# Shaping a minibinder for a bacterial DUF4188 protein

The target is a bacterial DUF4188 domain-containing protein.

Target sequence: MVIEGRQTAAYDGELVVFLIGMRVNKLRAWRQWLPVAKAMGPMLRELSADPGSGLLGFRSFPGLRSVTMVQYWESVEKLQAFAGDAQRSHRQAWTEFYRQAYKGHNVGIWHETYVVPAGHTETIYGNMPLLGLGKVSGVVPVNSRGRTAAERLSRT

Starting binder: SMRREVRRIIAYLKRLKKEIENDEELKDLREFIKELIELSRDLLGLISEYDNGEVSDEAARRKLEDTIEALFINIKMAVTVLEQLIAEARAARQ

The predicted pose of the binder on its target:
């Protein structure tokens, strides 16, 4: 559903943007990465059902031999707690597969973590459905937060 | 609709599996296709949960929609990889 007009996300807290991706370096290596894809649904559902997890939202982006996911986390502490929790059943499959993948060079994996202090985000959505941070928090008309990127970035 | 597109992918994968069913050198690709069909059926199950209103909380519905899209993206990438592997196998036999 398209929301008409210029909108901006109503998110005010600290934000951690986590980019994580995989590249298929050897096409025949499907046995190493496909189980991770199969475990992804249950894992994301488990995290989404846990209000204490700190996972605010996510989106995936395709490549010809790759997939990248943007994840929005409420804090570094929550992201680190998730990364260290080897006892979750769906996470165990990822941990085992990740370990095996590094030995063989058949798949590439990478991530980047950006810690954004509260008030240091800016967004704009023109005639868009909800997506990204706007989907996490909902949106408000751009006038309520500032009409320029500089104004939106200077909020508390 | 994404449900219709996923059904088309499953039908396509079934036809592709049948085209190579008797080629002993392509057993690995038949296993890949089988796993992709299974994953695609799992995705149909999630789409049904979304469409049937089994998840009613709006925040939870948004996350389920994002999960569905993430799985769909993985399936489409995997289909692209599969198609390239089959093309390479066919070229090697010419």
């Amino acid at each position: 559903m398209v929301i008409e007009g210029r909108q901006t996300a109503a998110y005010d807290g600290e934000l951690v943007v986590f980019l994580i991706g995989m590249r298929v370096n050897k096409l025949r290596a499907w046995r190493q990465w496909l189980p991770v894809a199969k475990a992804m649904g249950p894992m994301l559902r488990e995290l989404s059902a846990d209000p204490g997890s700190g996972l605010l939202g996510f989106r995936s982006f395709p490549g010809l031999r790759s997939v990248t996911m943007v994840q929005y986390w409420e804090s570094v502490e929550k992201l680190q707690a998730f990364a260290g929790d080897a006892q979750r059943s769906h996470r165990q499959a990822w941990t085992e597969f990740y370990r095996q993948a590094y030995k063989g060079h058949n798949v590439g994996i990478w991530h980047e973590t950006y810690v954004v202090p509260a008030g240091h985000t800016e967004t704009i959505y023109g005639n868009m459905p909800l997506l990204g941070l706007g989907k996490v928090s909902g949106v408000v008309p751009v006038n309520s937060r500032g009409r320029t990127a500089a104004e939106r970035l200077s909020r508390t | 609709s994404m449900r219709r597109e996923v059904r088309r992918i499953i039908a396509y994968l079934k036809r592709l599996k049948k085209e190579i069913e008797n080629d002993e050198e392509l057993k690995d690709l038949r296993e890949f296709i089988k796993e992709l069909i299974e994953l695609s059926r799992d995705l149909l199950g999630l789409i049904s949960e979304y469409d049937n209103g089994e998840v009613s909380d709006e925040a939870a519905r948004r996350k389920l929609e994002d999960t569905i899209e993430a799985l769909f993206i993985n399936i489409k990438m995997a289909v692209t990889v599969l198609e390239q592997l089959i093309a390479e196998a066919r070229a090697a036999r010419q």

Every structure and every change in binding here is a prediction, and none has been measured.

## Around the target's K38 and R45

We begin with E35K+E65K+E88D, which is expected to be a much weaker binder than our baseline, the starting design. The binder's E35 and E65 form salt bridges with the target's K38 and K135. Lysines would put like charges face to face, a plausible cause, though the variant has no reliable pose to inspect.

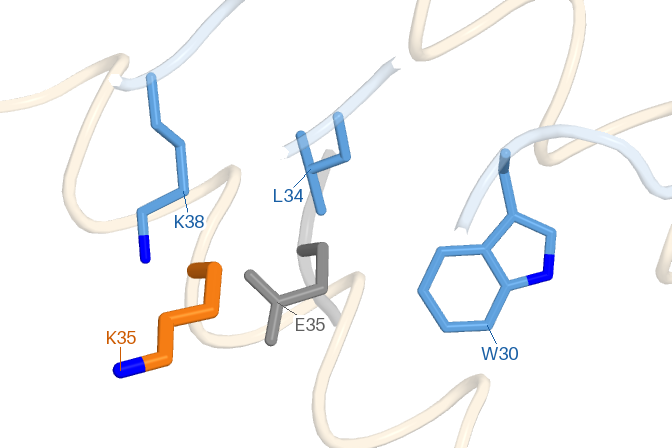
E35K near the target's W30, L34 and K38, with the old side chain gray, the new one orange and target residues blue. The close-ups each come from a single predicted structure, whose polar contacts are dashed; only those that persist from model to model count as bonds in the text.

With E35Q+L46K+R62A, expected binding is about unchanged. Neutral Q35 gives up the bridge to the target's K38 but still touches L34. K46 trades the target's R45 for G41, and A62 only grazes K135. Together, these losses seem affordable.

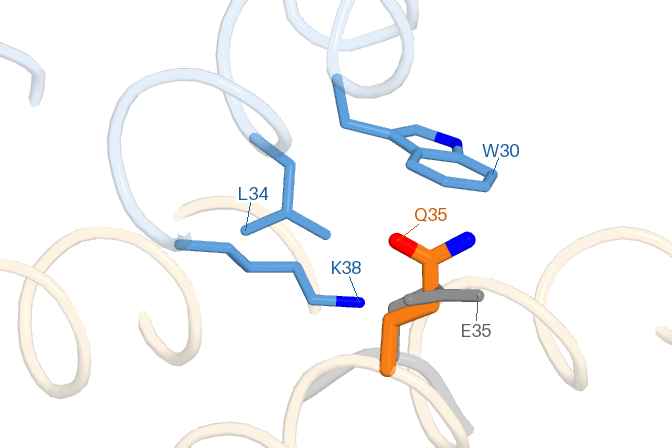
E35Q beside the target's W30, L34 and K38.

V55W+E65Y+T67W is also expected to match the baseline. Neither W55 nor Y65 holds on to the target, so the salt bridge from position 65 disappears. W67 leaves the target's L44 for R45 and hydrogen-bonds to the G41 backbone, perhaps offsetting the loss.

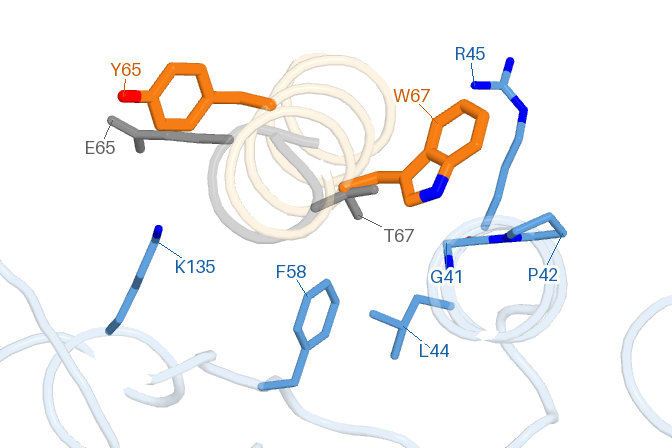
T67W and E65Y with the target's G41, L44, R45, F58 and K135.

## The pocket by the target's W33, and its surroundings

M77Y+E88I is expected to be a weaker binder. The binder's M77 nestles among the target's V24, W33, R65 and V67, whereas Y77 rests against P62 instead. Position 88 has little contact either way, so the vacated pocket is the likelier cause.

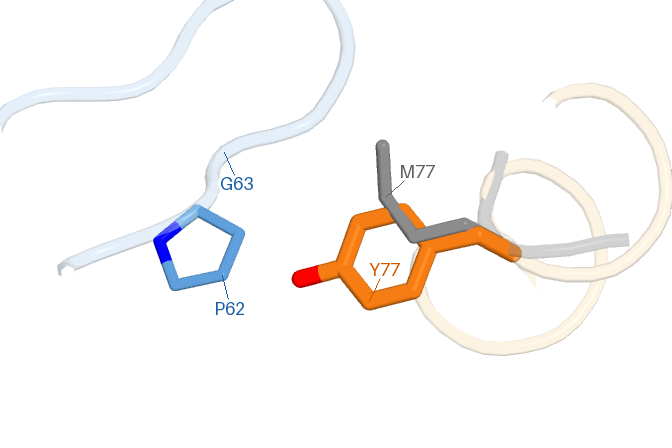
M77Y near the target's P62 and G63, with the old binder laid onto the new pose.

For I73D+E88M, we expect no real change in binding. The binder's I73 lies across the target's S60, F61, P62 and V67. Aspartate keeps P62 and hydrogen-bonds to S60, which may explain why a charge is tolerated here. M88 merely brushes the target.

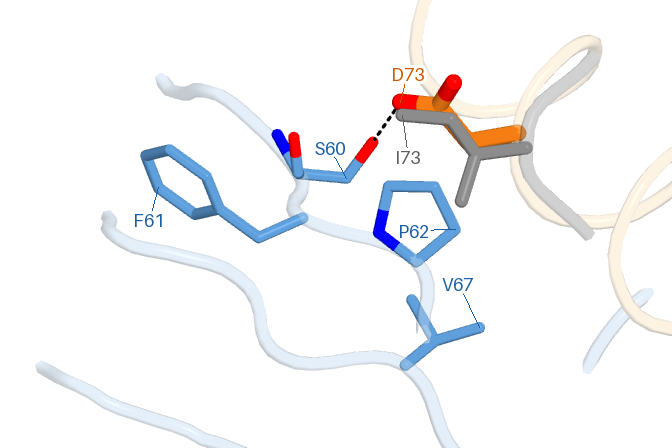
I73D against the target's S60, F61, P62 and V67.

E35Q+L64I is expected to bind about as well as the baseline. This time Q35 replaces the salt bridge to the target's K38 with a hydrogen bond, while binder position 64 shifts from the target's R45 to S48. Again, the negative charge at 35 looks dispensable.

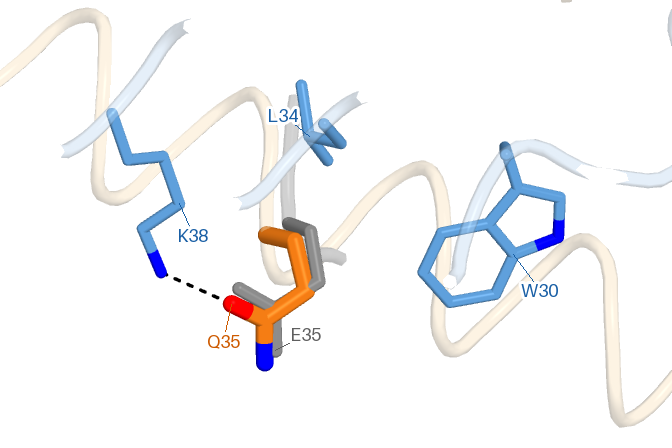
E35Q with the target's W30, L34 and K38.

F32M+M77F is expected to be a stronger binder, and it becomes the baseline. M32 stays against the target's W30 and W33, though it loses L34. F77 keeps methionine's pocket partners and adds the target's S66, so a rigid, nonpolar ring may fill the space better. Farther away, the binder's R62 gains hydrogen bonds to the target's backbone at K135 and V136, and D66 does so at F58. We cannot divide the credit between the mutations.

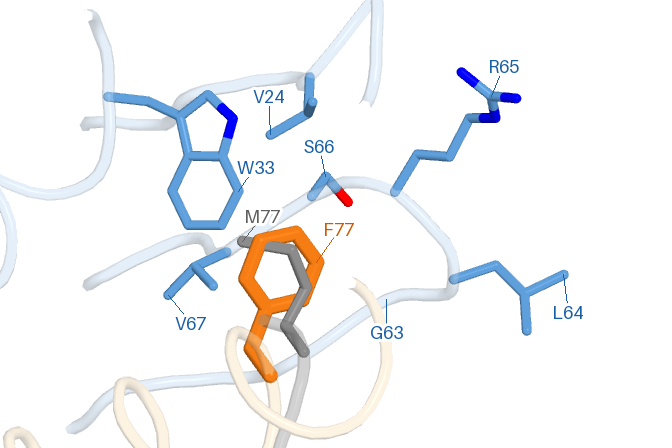
M77F among the target's V24, W33, R65, S66 and V67.

From this baseline, M32R+R62Y gives what is expected to be a far weaker binder. R32 loses the target's W33 and brings a positive charge close to its R31. Y62 still touches the target's K135 but lacks arginine's backbone hydrogen bonds. Both changes could contribute.

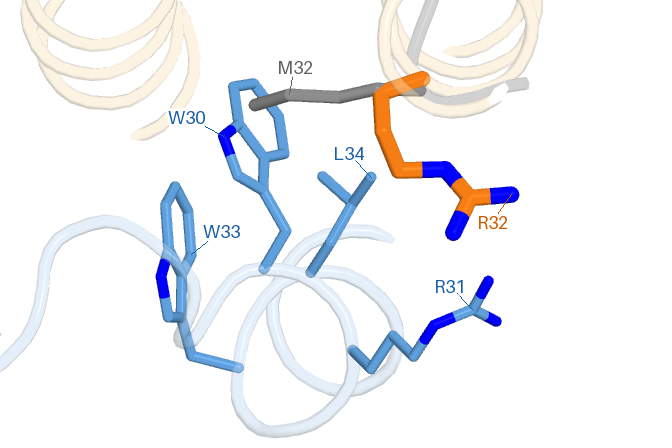
M32R beside the target's W30, R31, W33 and L34.

L29F+M32Y leaves expected binding roughly where it is. Y32 covers the target's W30 and W33 and reaches L34, while F29, at a previously idle position, only skims W30. The binder's D28 loses its hold on the target's W30 and R31, possibly canceling any gain.

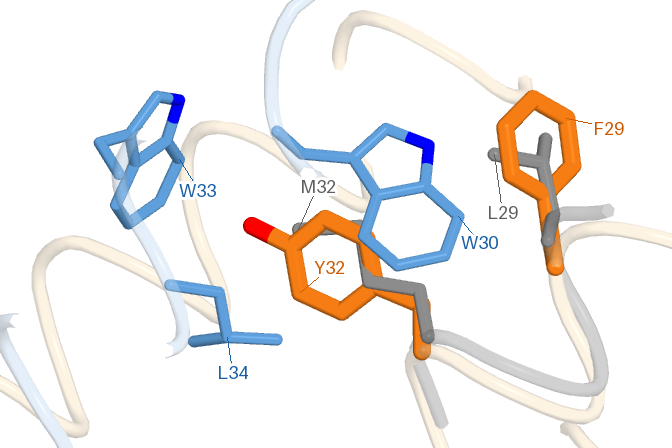
M32Y and L29F with the target's W30, W33 and L34.

We expect E35Y+F77W+A78V to be a weaker binder. Y35 swaps the salt bridge for packing on the target's L34, P35 and K38, and V78 adds L34. W77 leaves the target's V67 but reaches M22 and P62 and hydrogen-bonds to the G63 and S66 backbone. These richer contacts do not explain the decline, although the binder's L36 and N74 do lose theirs.

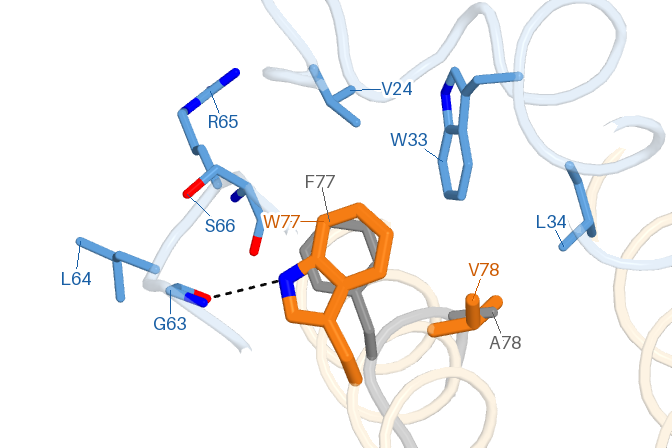
F77W and A78V near the target's V24, W33, L34, R65 and S66.

M32V+R62D+V81R is expected to be a much weaker binder. With no trustworthy pose, we can reason only from the baseline. Valine shortens the side chain facing the target's W30 and W33, and aspartate cannot donate arginine's hydrogen bonds. R81 puts a long, charged group where valine meets the target's hydrophobic L27 and W33.

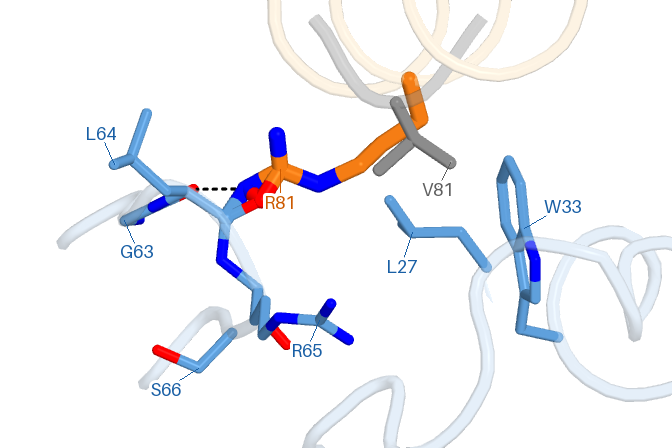
V81R near the target's L27, W33 and R65.

## From the pocket to the target's F58 and K135

Next is L36W+T67D+F77Y, expected to be a far weaker binder. The whole pose changes. W36 moves from the target's L34 to its L27 and L64, D67 abandons L44 and F58 to pair with K38, and Y77 ends up on P62. A charge may be unwelcome on the nonpolar patch facing position 67, but no single mutation can be blamed.

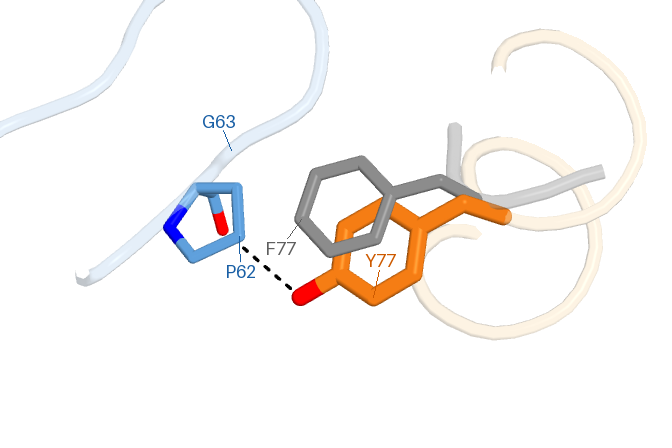
F77Y near the target's P62 and G63, with the old binder laid onto the new pose.

K63F+T67I is expected to be a weaker binder. F63 spreads across the target's S48 and L55 through F58, and I67 adds R45. However, lysine's hydrogen bond to the target's L55 backbone goes, as do the backbone bonds from the binder's R62 and D66. The extra packing apparently does not replace them.

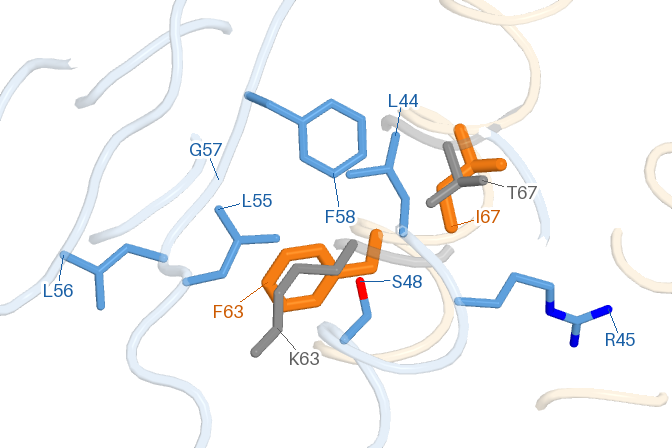
K63F and T67I with the target's L44, R45, S48, L55 and F58.

With R62Y+F77Y, we expect a weaker binder. Y62 again lacks the backbone bonds to the target's K135 and V136. Y77 stays in the pocket this time and hydrogen-bonds to the target's R65 and S66 backbone, but loses W33. Every tyrosine we have seen at 77 misses W33, suggesting that its hydroxyl disturbs the fit.

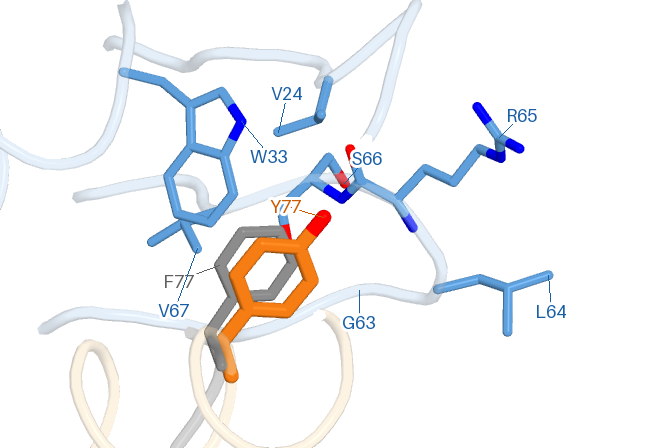
F77Y among the target's V24, W33, R65, S66 and V67.

L71F+F77D+Q84Y is expected to be a much weaker binder. F71 and Y84 keep their predecessors' partners, the target's G41 and L27. Short, charged D77 only grazes the target's P62 and G63, so the empty pocket is the main suspect.

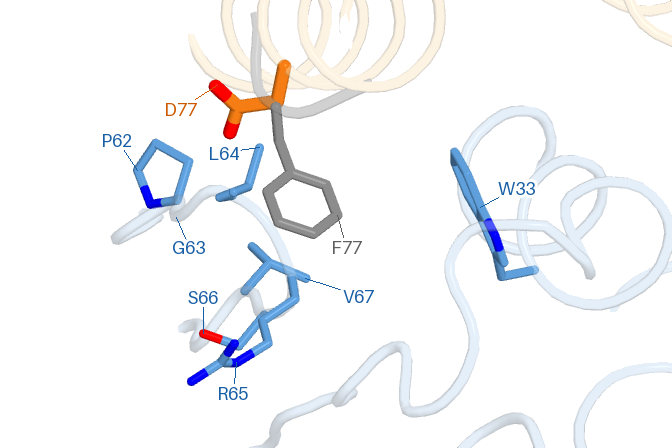
F77D near the target's W33, P62, G63 and V67.

E35V+T67V+V81A is expected to be a stronger binder, and it takes over as the baseline. V35 exchanges the salt bridge to the target's K38 for packing on L34. The binder's V67 keeps the target's L44 and F58, with a methyl replacing threonine's hydroxyl, and smaller A81 still reaches L27 and W33. A closer hydrophobic match is plausible, but no variant isolates these mutations.

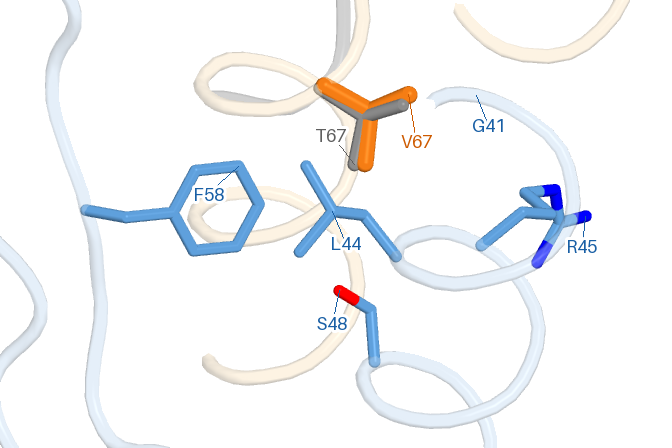
T67V with the target's G41, L44, R45, S48 and F58.

## The interface as a whole

The best design overall carries F32M+E35V+T67V+M77F+V81A and is expected to be a stronger binder than the starting one.

Its sequence: SMRREVRRIIAYLKRLKKEIENDEELKDLREMIKVLIELSRDLLGLISEYDNGEVSDEAARRKLEDVIEALFINIKFAVTALEQLIAEARAARQ

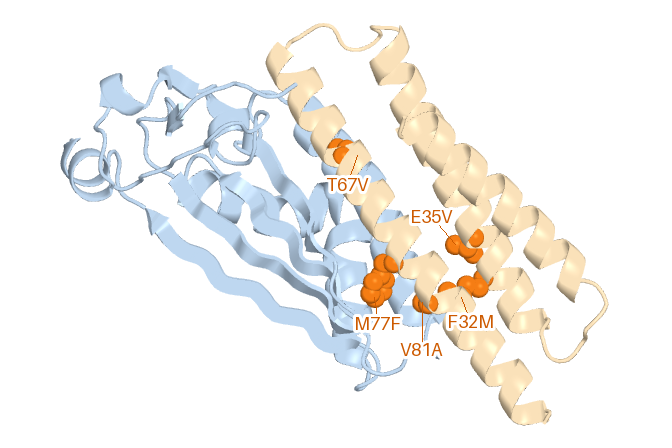
The final complex, with the target pale blue, the binder pale orange and side chains that differ from the start as orange spheres.

So what does this target want? The predictions favor a hydrophobic center, with phenylalanine at binder position 77 filling the pocket by the target's V24, W33 and V67. Around it, they favor methionine or an aromatic at 32 against the target's W30 and W33, and small nonpolar residues at 35, 67 and 81. Near the target's L55, F58 and K135, they favor keeping the binder's R62, K63 and D66, which hydrogen-bond to the backbone.

Since the mutations come in groups, the warnings are inferences. The predictions argue against tyrosine, tryptophan or aspartate at 77, positive charge at 32, 35 or 81, and aspartate at 67. They also discourage trading backbone hydrogen bonds for bulk at 62 and 63.